# Fitting a nanobody to 8-oxo-dGTP diphosphatase

This site on 8-oxo-dGTP diphosphatase from Gammaproteobacteria mixes charges of both signs, exposed loop backbone and small nonpolar patches. A binder must cover the nonpolar surface while replacing the hydrogen bonds that polar groups make with water.

Target sequence: MISVVAAIALRDGQVMVARRAIGQRQAGLWEFPGGKVEAGESDAQALARELHEELNVAAIIGEEFARTQYDYADGSIELIGLFTELPDLEYVLSVHDQIDWLPIGHLAMVELAPADVALAQQLMQRFA

Starting nanobody: QVQLVESGGGLVQAGGSLRLSCAASGSFLANEDMGWYRQAPGKQRELVAAIGYYGKTIYADSVKGRFTLSRDNAKNTVYLQMNSLKPEDTAVYYCNVESLNDYWGQGTQVTVSS

Computed backbone of the complex, before any changes:
């Protein structure tokens, strides 16, 4: 089972989601930005690295919100949501083509990557 | 283990048609991202067409209206119908399946003569 970290960035009742760009894995689907935890990294270190790589930002990584499991045809991941503080600036995107801040209850209205659905459901249950 | 076998490439005159097939072996779910990429000499591999988790299809702008992607889940096969072919469509075409890992076929050559 592979560990994957994801940013739960909350601001004024809204949460950040990012849409994967054409030519990327799961293009056109929305996700909480993040990536795989590498050997020797903590969850927080991995998320900070991924946000720097994907959004070119220095984020403050907070406590774990939740963990969910997603099963692909050829293996499973554990998706670990970490509360995240992002600076109020324009991000420089690399693997995404759009960032949006959605009211948490609106997460049910967007096409999320399948692995992110359970985490989004937990967010809606807790905060919406 | 997932293995992908492409077929249907070849030489065709401009304006002609070809149908590419990609048969997958092993575990293969209807919901996995599947598609076709191509690579022309001296160029980067580029997405041609893909069908994803919710059945959403996407196409590169250069092929919209000419190419159609379809999937036959009973046969674990995806097809790329290529119509109105142009010399600039000449490339090696690769089938791709994206699960937790990425799987690629060996590639099939498509050559469009003027």
């Amino acid at each position: 089972m592979i560990s994957v970290v994801a940013a739960i960035a909350l601001r004024d009742g809204q949460v950040m989601v990012a849409r994967r760009a054409i030519g990327q894995r799961q293009a056109g689907l929305w996700e909480f930005p993040g990536g795989k935890v590498e050997a020797g990294e903590s969850d927080a270190q991995a998320l900070a690295r991924e946000l720097h790589e994907e959004l070119n930002v220095a984020a403050i990584i907070g406590e774990e919100f939740a963990r969910t499991q997603y099963d692909y045809a050829d293996g499973s991941i554990e998706l670990i949501g970490l509360f995240t503080e992002l600076p109020d600036l324009e991000y420089v995107l690399s693997v995404h083509d759009q960032i949006d801040w959605l009211p948490i209850g609106h997460l049910a209205m967007v096409e999320l990557a399948p692995a992110d659905v359970a985490l989004a459901q937990q967010l809606m249950q807790r905060f919406a | 283990q997932v293995q992908l076998v492409e077929s249907g490439g070849g030489l065709v005159q401009a304006g002609g048609s070809l149908r590419l097939s990609c048969a997958a072996s092993g575990s293969f779910l209807a919901n996995e991202d599947m598609g076709w990429y191509r690579q022309a000499p001296g160029k980067q591999r580029e997405l041609v067409a893909a069908i994803g988790y919710y059945g959403k299809t996407i196409y590169a702008d250069s092929v919209k209206g000419r190419f159609t992607l379809s999937r036959d889940n009973a046969k674990n096969t995806v097809y790329l119908q290529m119509n109105s072919l142009k010399p600039e469509d000449t490339a090696v075409y690769y089938c791709n399946v994206e699960s937790l890992n990425d799987y690629w076929g060996q590639g099939t050559q498509v050559t469009v003569s003027s």

All structures and binding changes here are computed from modelled interfaces, not measured. Numbering is sequential along each chain and follows no antibody scheme. Each step makes substitutions in the template, the best nanobody so far.

## Step 1

Would p.Glu98Asp with p.Tyr103Arg hurt how this binder sticks to the target?

Yes, it is predicted to hurt badly. In the template's CDR3 loop, Glu98 rests against target Arg25 and Tyr103 hydrogen-bonds to target Asp74. The shorter acid or the lost phenol may be responsible, but the variant has no reliable pose to inspect.

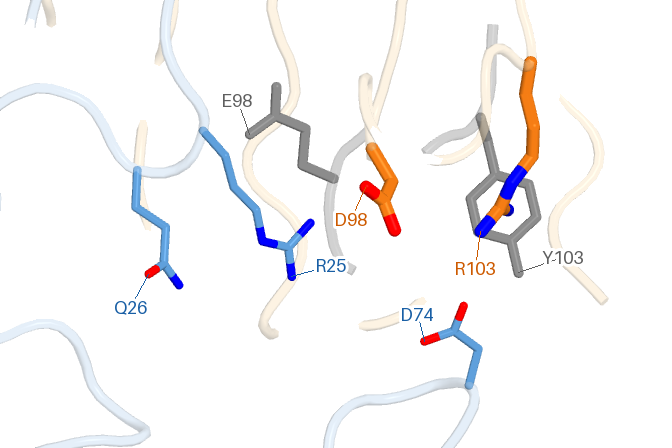
Substitutions p.Glu98Asp and p.Tyr103Arg overlaid on the template's pose, with old side chains gray, new ones orange, and target Arg25, Gln26 and Asp74 blue. In every panel, a dashed line is a polar contact in that particular model; some don't hold up in repeat predictions, and the text doesn't count them.

## Step 2

True or false: p.Ser27Gly with p.Tyr54Ile changes binding very little.

False; predicted binding deteriorates. Binder Ser27 only grazes target Ala73, whereas binder Tyr54 lies against target Leu29 and Glu111 and hydrogen-bonds to the target's Leu112 backbone. Isoleucine's side chain cannot form that bond, a possible cost, though the new pose is uncertain.

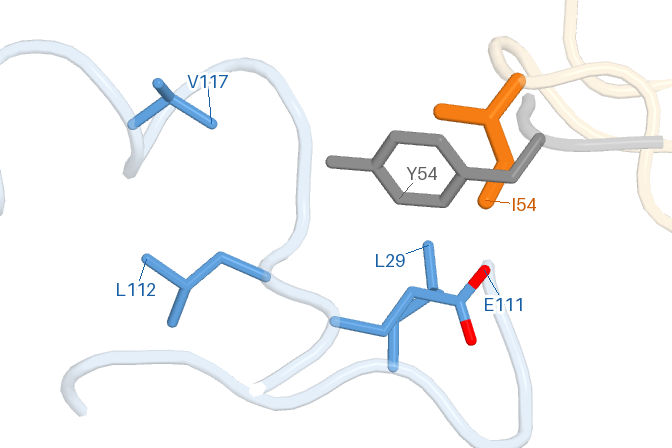
Substitution p.Tyr54Ile beside target Leu29, Glu111 and Leu112.

## Step 3

What do p.Tyr53Arg and p.Ile58Val do to affinity?

They lower it in the model. Binder Arg53 keeps tyrosine's contact with target Pro114 and adds a hydrogen bond to target Tyr70. However, binder Ile58 covered target Ile22 and Ala27, and the shorter valine scarcely reaches the latter. Binder Asp33 also loses its hydrogen bond and binder Tyr54 its packing, so the losses seem to outweigh the gains.

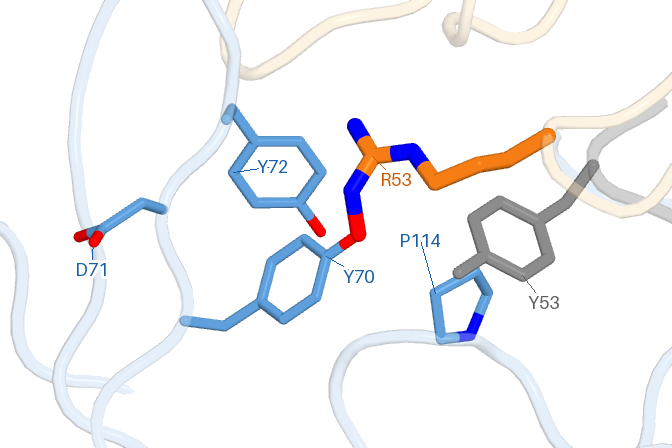
Substitution p.Tyr53Arg near target Tyr70 and Pro114.

## Step 4

Is the variant with p.Leu100Phe and p.Asn101Thr a stronger binder than the template?

No, it is predicted to be much weaker. Binder Leu100 nestles among target Ile2, Tyr72 and Gly75, while binder Asn101 hydrogen-bonds to target Asp74. A rigid ring may fit that niche poorly, although no dependable pose shows it.

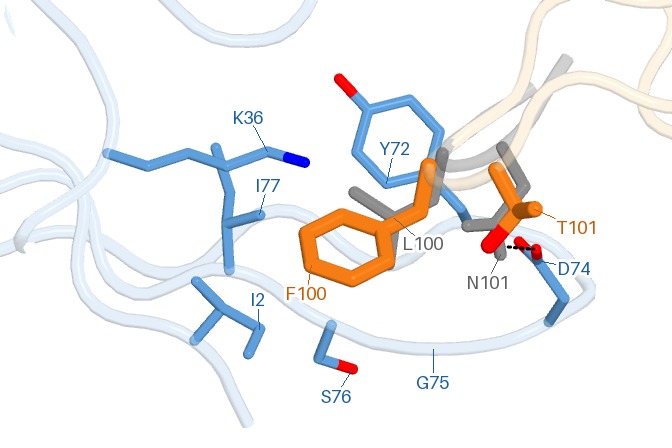
Substitutions p.Leu100Phe and p.Asn101Thr near target Ile2, Tyr72, Asp74 and Gly75.

## Step 5

Would p.Tyr53Arg with p.Leu100Ala hurt binding?

Yes, a large loss is predicted, and the pose is unresolved. Binder Arg53 accompanies a milder loss in step 3, which casts suspicion on alanine: its methyl group probably cannot fill leucine's space beside target Ile2 and Tyr72.

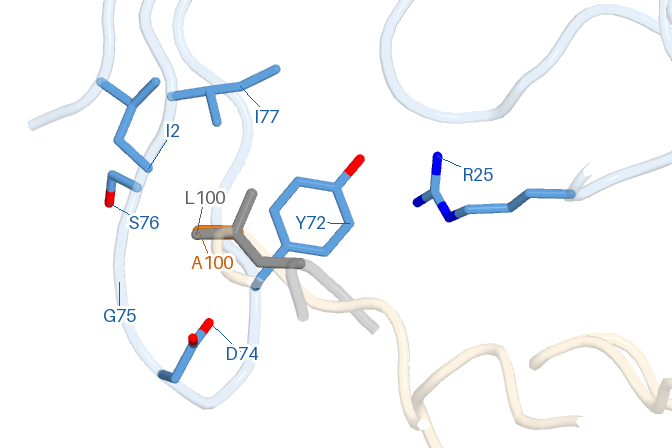
Substitution p.Leu100Ala among target Ile2, Tyr72 and Gly75.

## Step 6

True or false: p.Tyr59Ile with p.Tyr103Leu leaves binding much the same.

False; computed binding deteriorates sharply. Binder Tyr59 has no stable target contact, but leucine at 103 removes the hydroxyl that partners target Asp74. Without a trustworthy pose, an indirect effect from position 59 also remains possible.

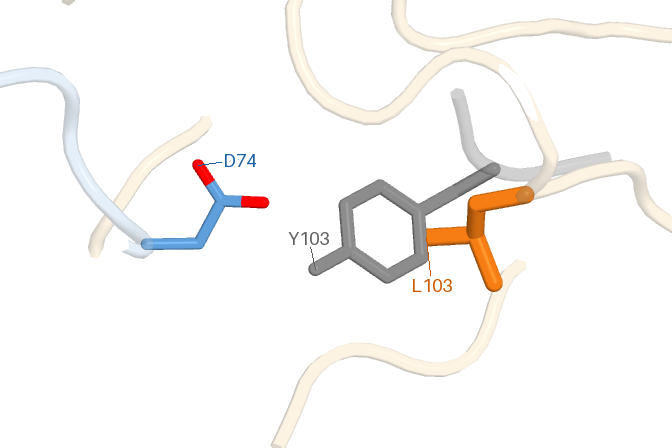
Substitution p.Tyr103Leu overlaid on the template's pose beside target Asp74.

## Step 7

What happens to affinity with p.Ile58Val and p.Ser99Gly?

It is expected to fall. Binder Ser99 hydrogen-bonds to the target's Asp74 and Ala73 backbone. Glycine offers nothing in exchange and may loosen the loop, while valine again trims a nonpolar side chain. The resulting contacts are uncertain.

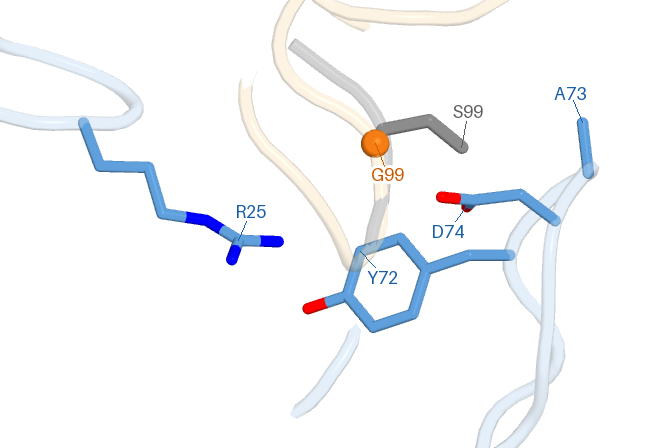
Substitution p.Ser99Gly near target Arg25, Ala73 and Asp74.

## Step 8

Do p.Glu98Phe and p.Ser99Tyr make a stronger binder?

No, a far weaker one is predicted. The original residues both meet target Arg25, and two adjacent aromatic rings may crowd this largely polar region. The model cannot place the variant with confidence.

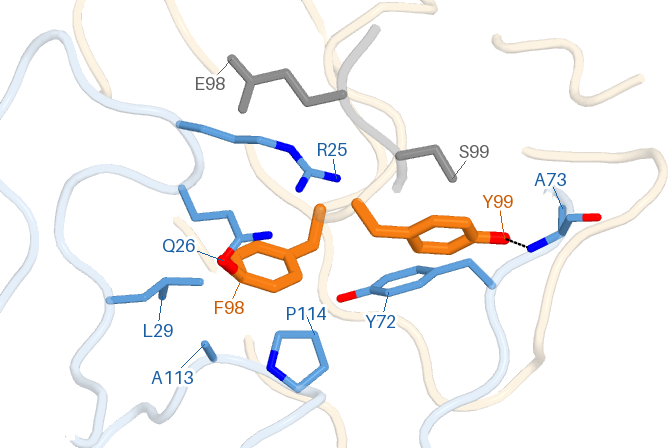
Substitutions p.Glu98Phe and p.Ser99Tyr near target Arg25, Gln26, Tyr72 and Ala73.

## Step 9

Would p.Ser27Tyr with p.Tyr54Phe weaken the binder's hold?

Yes, severely, according to the prediction. Phenylalanine keeps the ring but lacks a hydroxyl for the target's Leu112 backbone, while tyrosine adds bulk near target Ala73. Either could matter, and no firm pose distinguishes them.

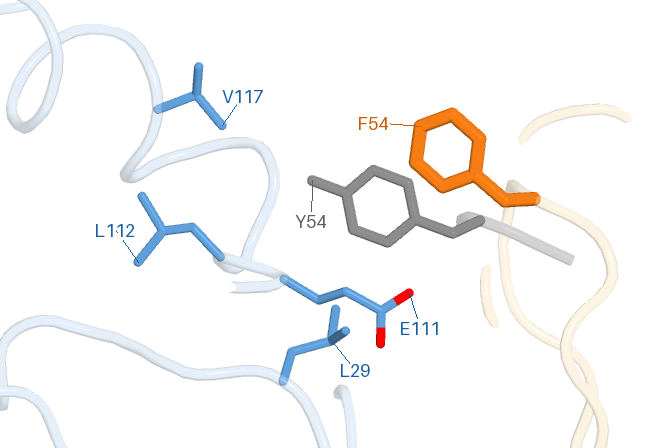
Substitution p.Tyr54Phe overlaid on the template's pose near target Leu29, Glu111 and Leu112.

## Step 10

True or false: p.Ser27His with p.Ser99Lys makes little difference to binding.

False; modelled binding deteriorates greatly. Lysine might seem suited to target Asp74, but the binder's backbone at 99 bonds to target Arg25. Repulsion from that arginine is plausible, as is crowding by histidine, though the pose is unsettled.

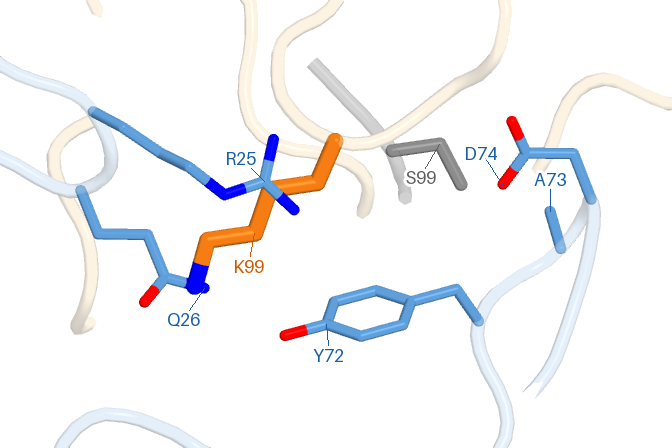
Substitution p.Ser99Lys overlaid on the template's pose near target Arg25 and Asp74.

## Step 11

What do p.Tyr54Val and p.Tyr103Phe do to affinity?

They lower predicted affinity, so the starting design remains the template. Each removes a hydroxyl, one bonded to the target's Leu112 backbone and the other to its Asp74. Lacking a reliable pose, we can only infer that those partners go unsatisfied.

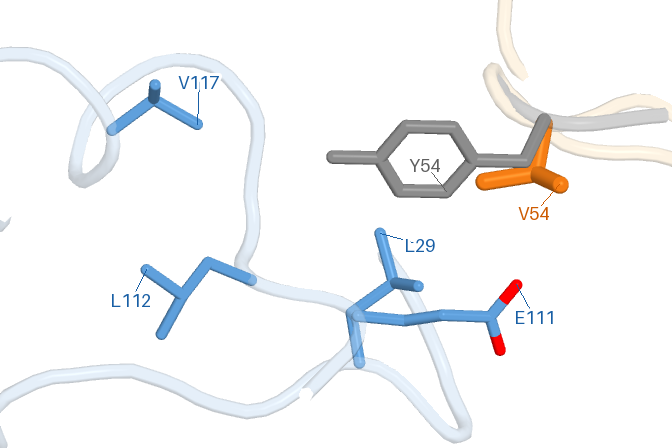
Substitution p.Tyr54Val overlaid on the template's pose near target Leu29, Glu111 and Leu112.

## Step 12

Is the variant with p.Asp33Tyr and p.Ser99Leu a stronger binder than the template?

Yes, it is predicted to be stronger, and it becomes the template. In CDR1, Asp33 reached only target Gln26; tyrosine spans target Gln26, Ala27 and Leu29 and hydrogen-bonds to the Ala27 backbone. Binder Leu99 trades serine's side-chain bonds for packing against target Asp74, keeping the backbone bond to target Arg25. Broader packing probably repays the lost polar contacts, though neither substitution can be credited alone.

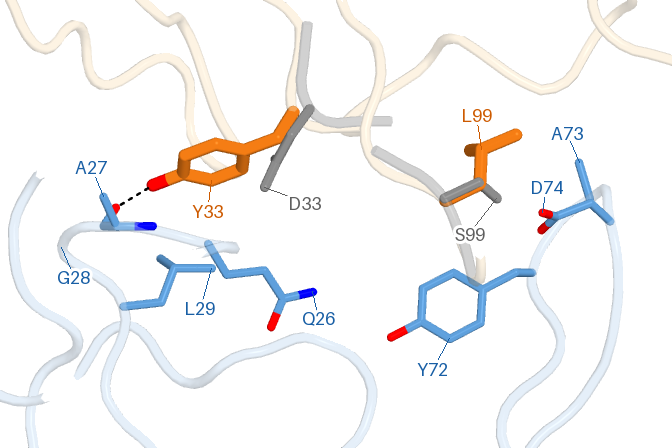
Substitutions p.Asp33Tyr and p.Ser99Leu near target Gln26, Ala27, Leu29 and Asp74.

## Step 13

Would p.Gly52Ser with p.Asn101Tyr hurt binding?

No, it is predicted to help greatly, and both are carried forward. Binder Ser52 brushes target Leu29, where glycine had no steady contact. Binder Tyr101 loses asparagine's side-chain bond to target Asp74 but keeps the backbone one, and binder Tyr54 gains packing against target Leu112. These modest changes do not explain so large a gain.

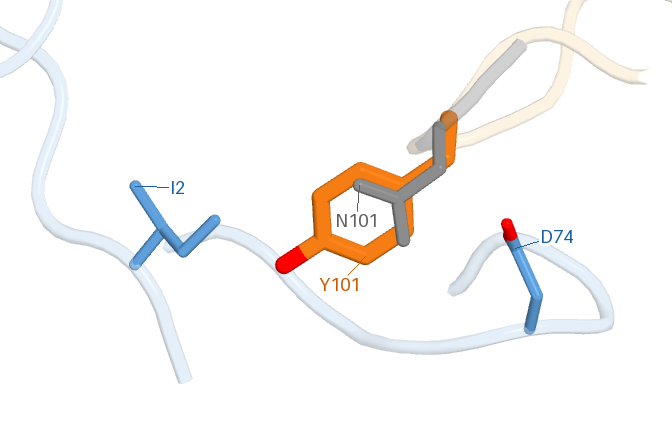
Substitution p.Asn101Tyr near target Ile2 and Asp74.

## Step 14

True or false: p.Phe28Ile with p.Tyr54Arg changes binding very little.

False; predicted binding improves, and both join the template. Binder position 28 has no steady contact either way. Binder Arg54 lies against target Glu111 and bonds to it through its own backbone, with no salt bridge modelled. Binder Tyr53 leaves target Gln26 and takes over the bond to the target's Leu112 backbone, while binder Ser52 bonds to target Glu111. The gain may reflect this sharing of work across CDR2.

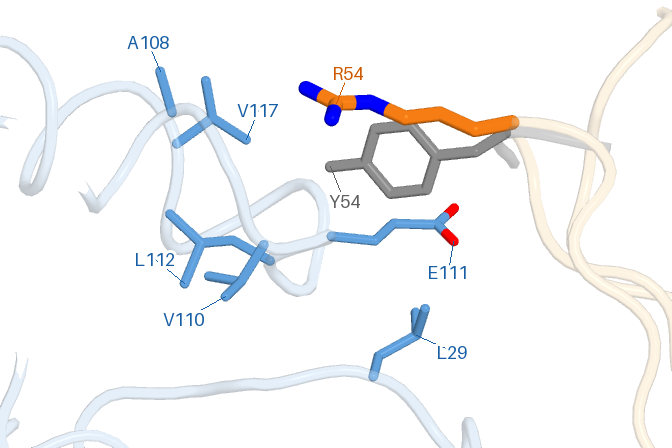
Substitution p.Tyr54Arg near target Leu29, Glu111 and Leu112.

## Step 15

How do p.Ser52Arg and p.Lys56Trp affect affinity?

They lower it steeply in the model. Binder Arg52 forms a salt bridge with target Glu111 and takes over binder Lys56's bond to the target's Gly28 backbone. Yet tryptophan hardly engages, and binder Tyr53 loses its hold on target Glu111 and Leu112. The new charge pair apparently cannot compensate.

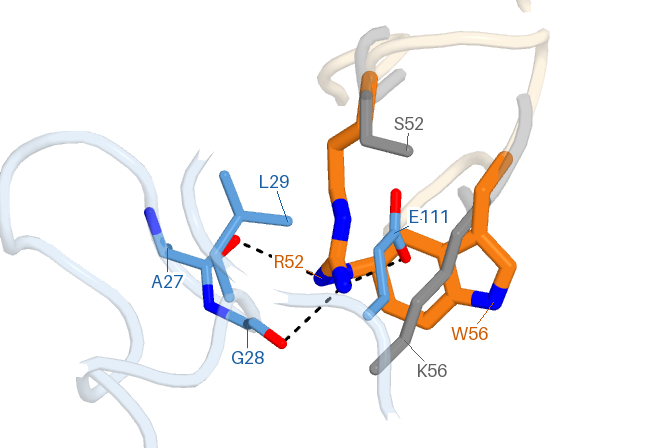
Substitutions p.Ser52Arg and p.Lys56Trp near target Gly28, Leu29 and Glu111.

## Step 16

Do p.Ser27Thr and p.Tyr103Trp give a stronger binder than the template?

No, it is expected to be much weaker. Tryptophan's larger ring may fail to reproduce tyrosine's hydrogen bond to target Asp74. No convincing pose emerges, and threonine near target Ala73 could contribute too.

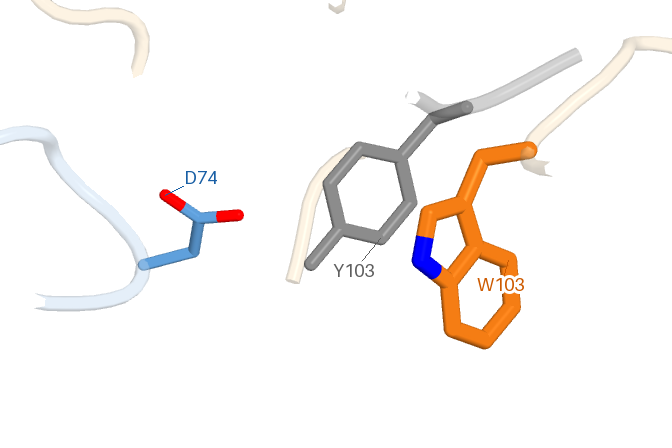
Substitution p.Tyr103Trp overlaid on the template's pose beside target Asp74.

## Step 17

Would p.Tyr33Trp with p.Ser52Gly hurt how the binder sticks?

Yes, it is predicted to hurt a great deal. Tryptophan still covers target Gln26 and Leu29 but loses the bond to the target's Ala27 backbone. Glycine drops the bond to target Glu111, and binder Tyr53 disengages from target Leu29, Glu111 and Leu112. The loss probably reflects this thinner network.

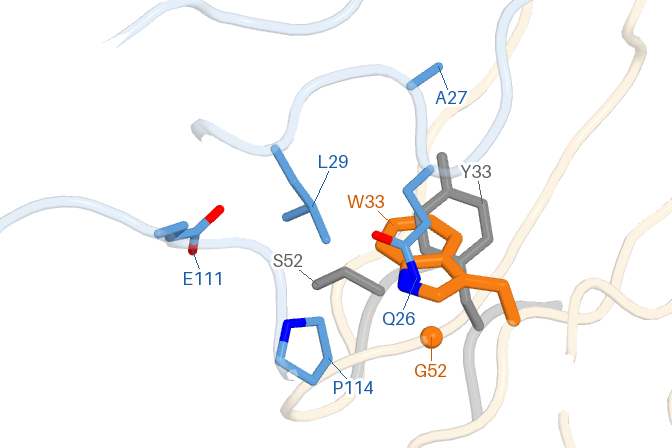
Substitutions p.Tyr33Trp and p.Ser52Gly near target Gln26, Ala27, Leu29 and Glu111.

## What this target wants

The best design is the template from step 14, predicted to bind far better than the start, with a confidently modelled interface. It carries p.Phe28Ile, p.Asp33Tyr, p.Gly52Ser, p.Tyr54Arg, p.Ser99Leu and p.Asn101Tyr.

Final nanobody: QVQLVESGGGLVQAGGSLRLSCAASGSILANEYMGWYRQAPGKQRELVAAISYRGKTIYADSVKGRFTLSRDNAKNTVYLQMNSLKPEDTAVYYCNVELLYDYWGQGTQVTVSS

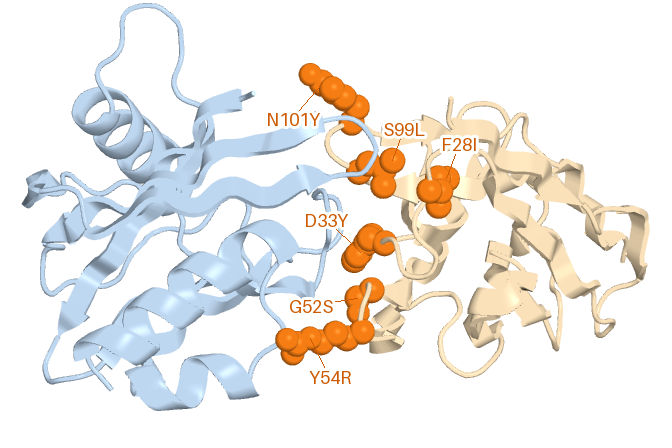
The final complex, with the target pale blue, the binder pale orange and side chains that differ from the start as orange spheres.

Because substitutions come in pairs, preferences at single positions are inferences. In CDR1, the predictions favor Tyr33, which combines packing against target Gln26 and Leu29 with a hydrogen bond to target backbone. In CDR2, they favor small, polar Ser52, aromatic Tyr53 and long, polar Arg54 around target Glu111, supported by binder Lys56 at target Gly28 and nonpolar binder Ile58 at target Ala27.

In CDR3, they favor leucines at 99 and 100 against target Tyr72, acidic residues at 98 and 102 beside target Arg25, and tyrosines at 101 and 103, which bond to target Asp74 through backbone and side chain respectively.

The predictions argue against replacing binder Leu100 or Tyr103, shortening position 58, putting a purely nonpolar side chain at 54, or adding bulk at 52, 56 or 98. Even a new salt bridge appears a poor trade when neighboring contacts are lost.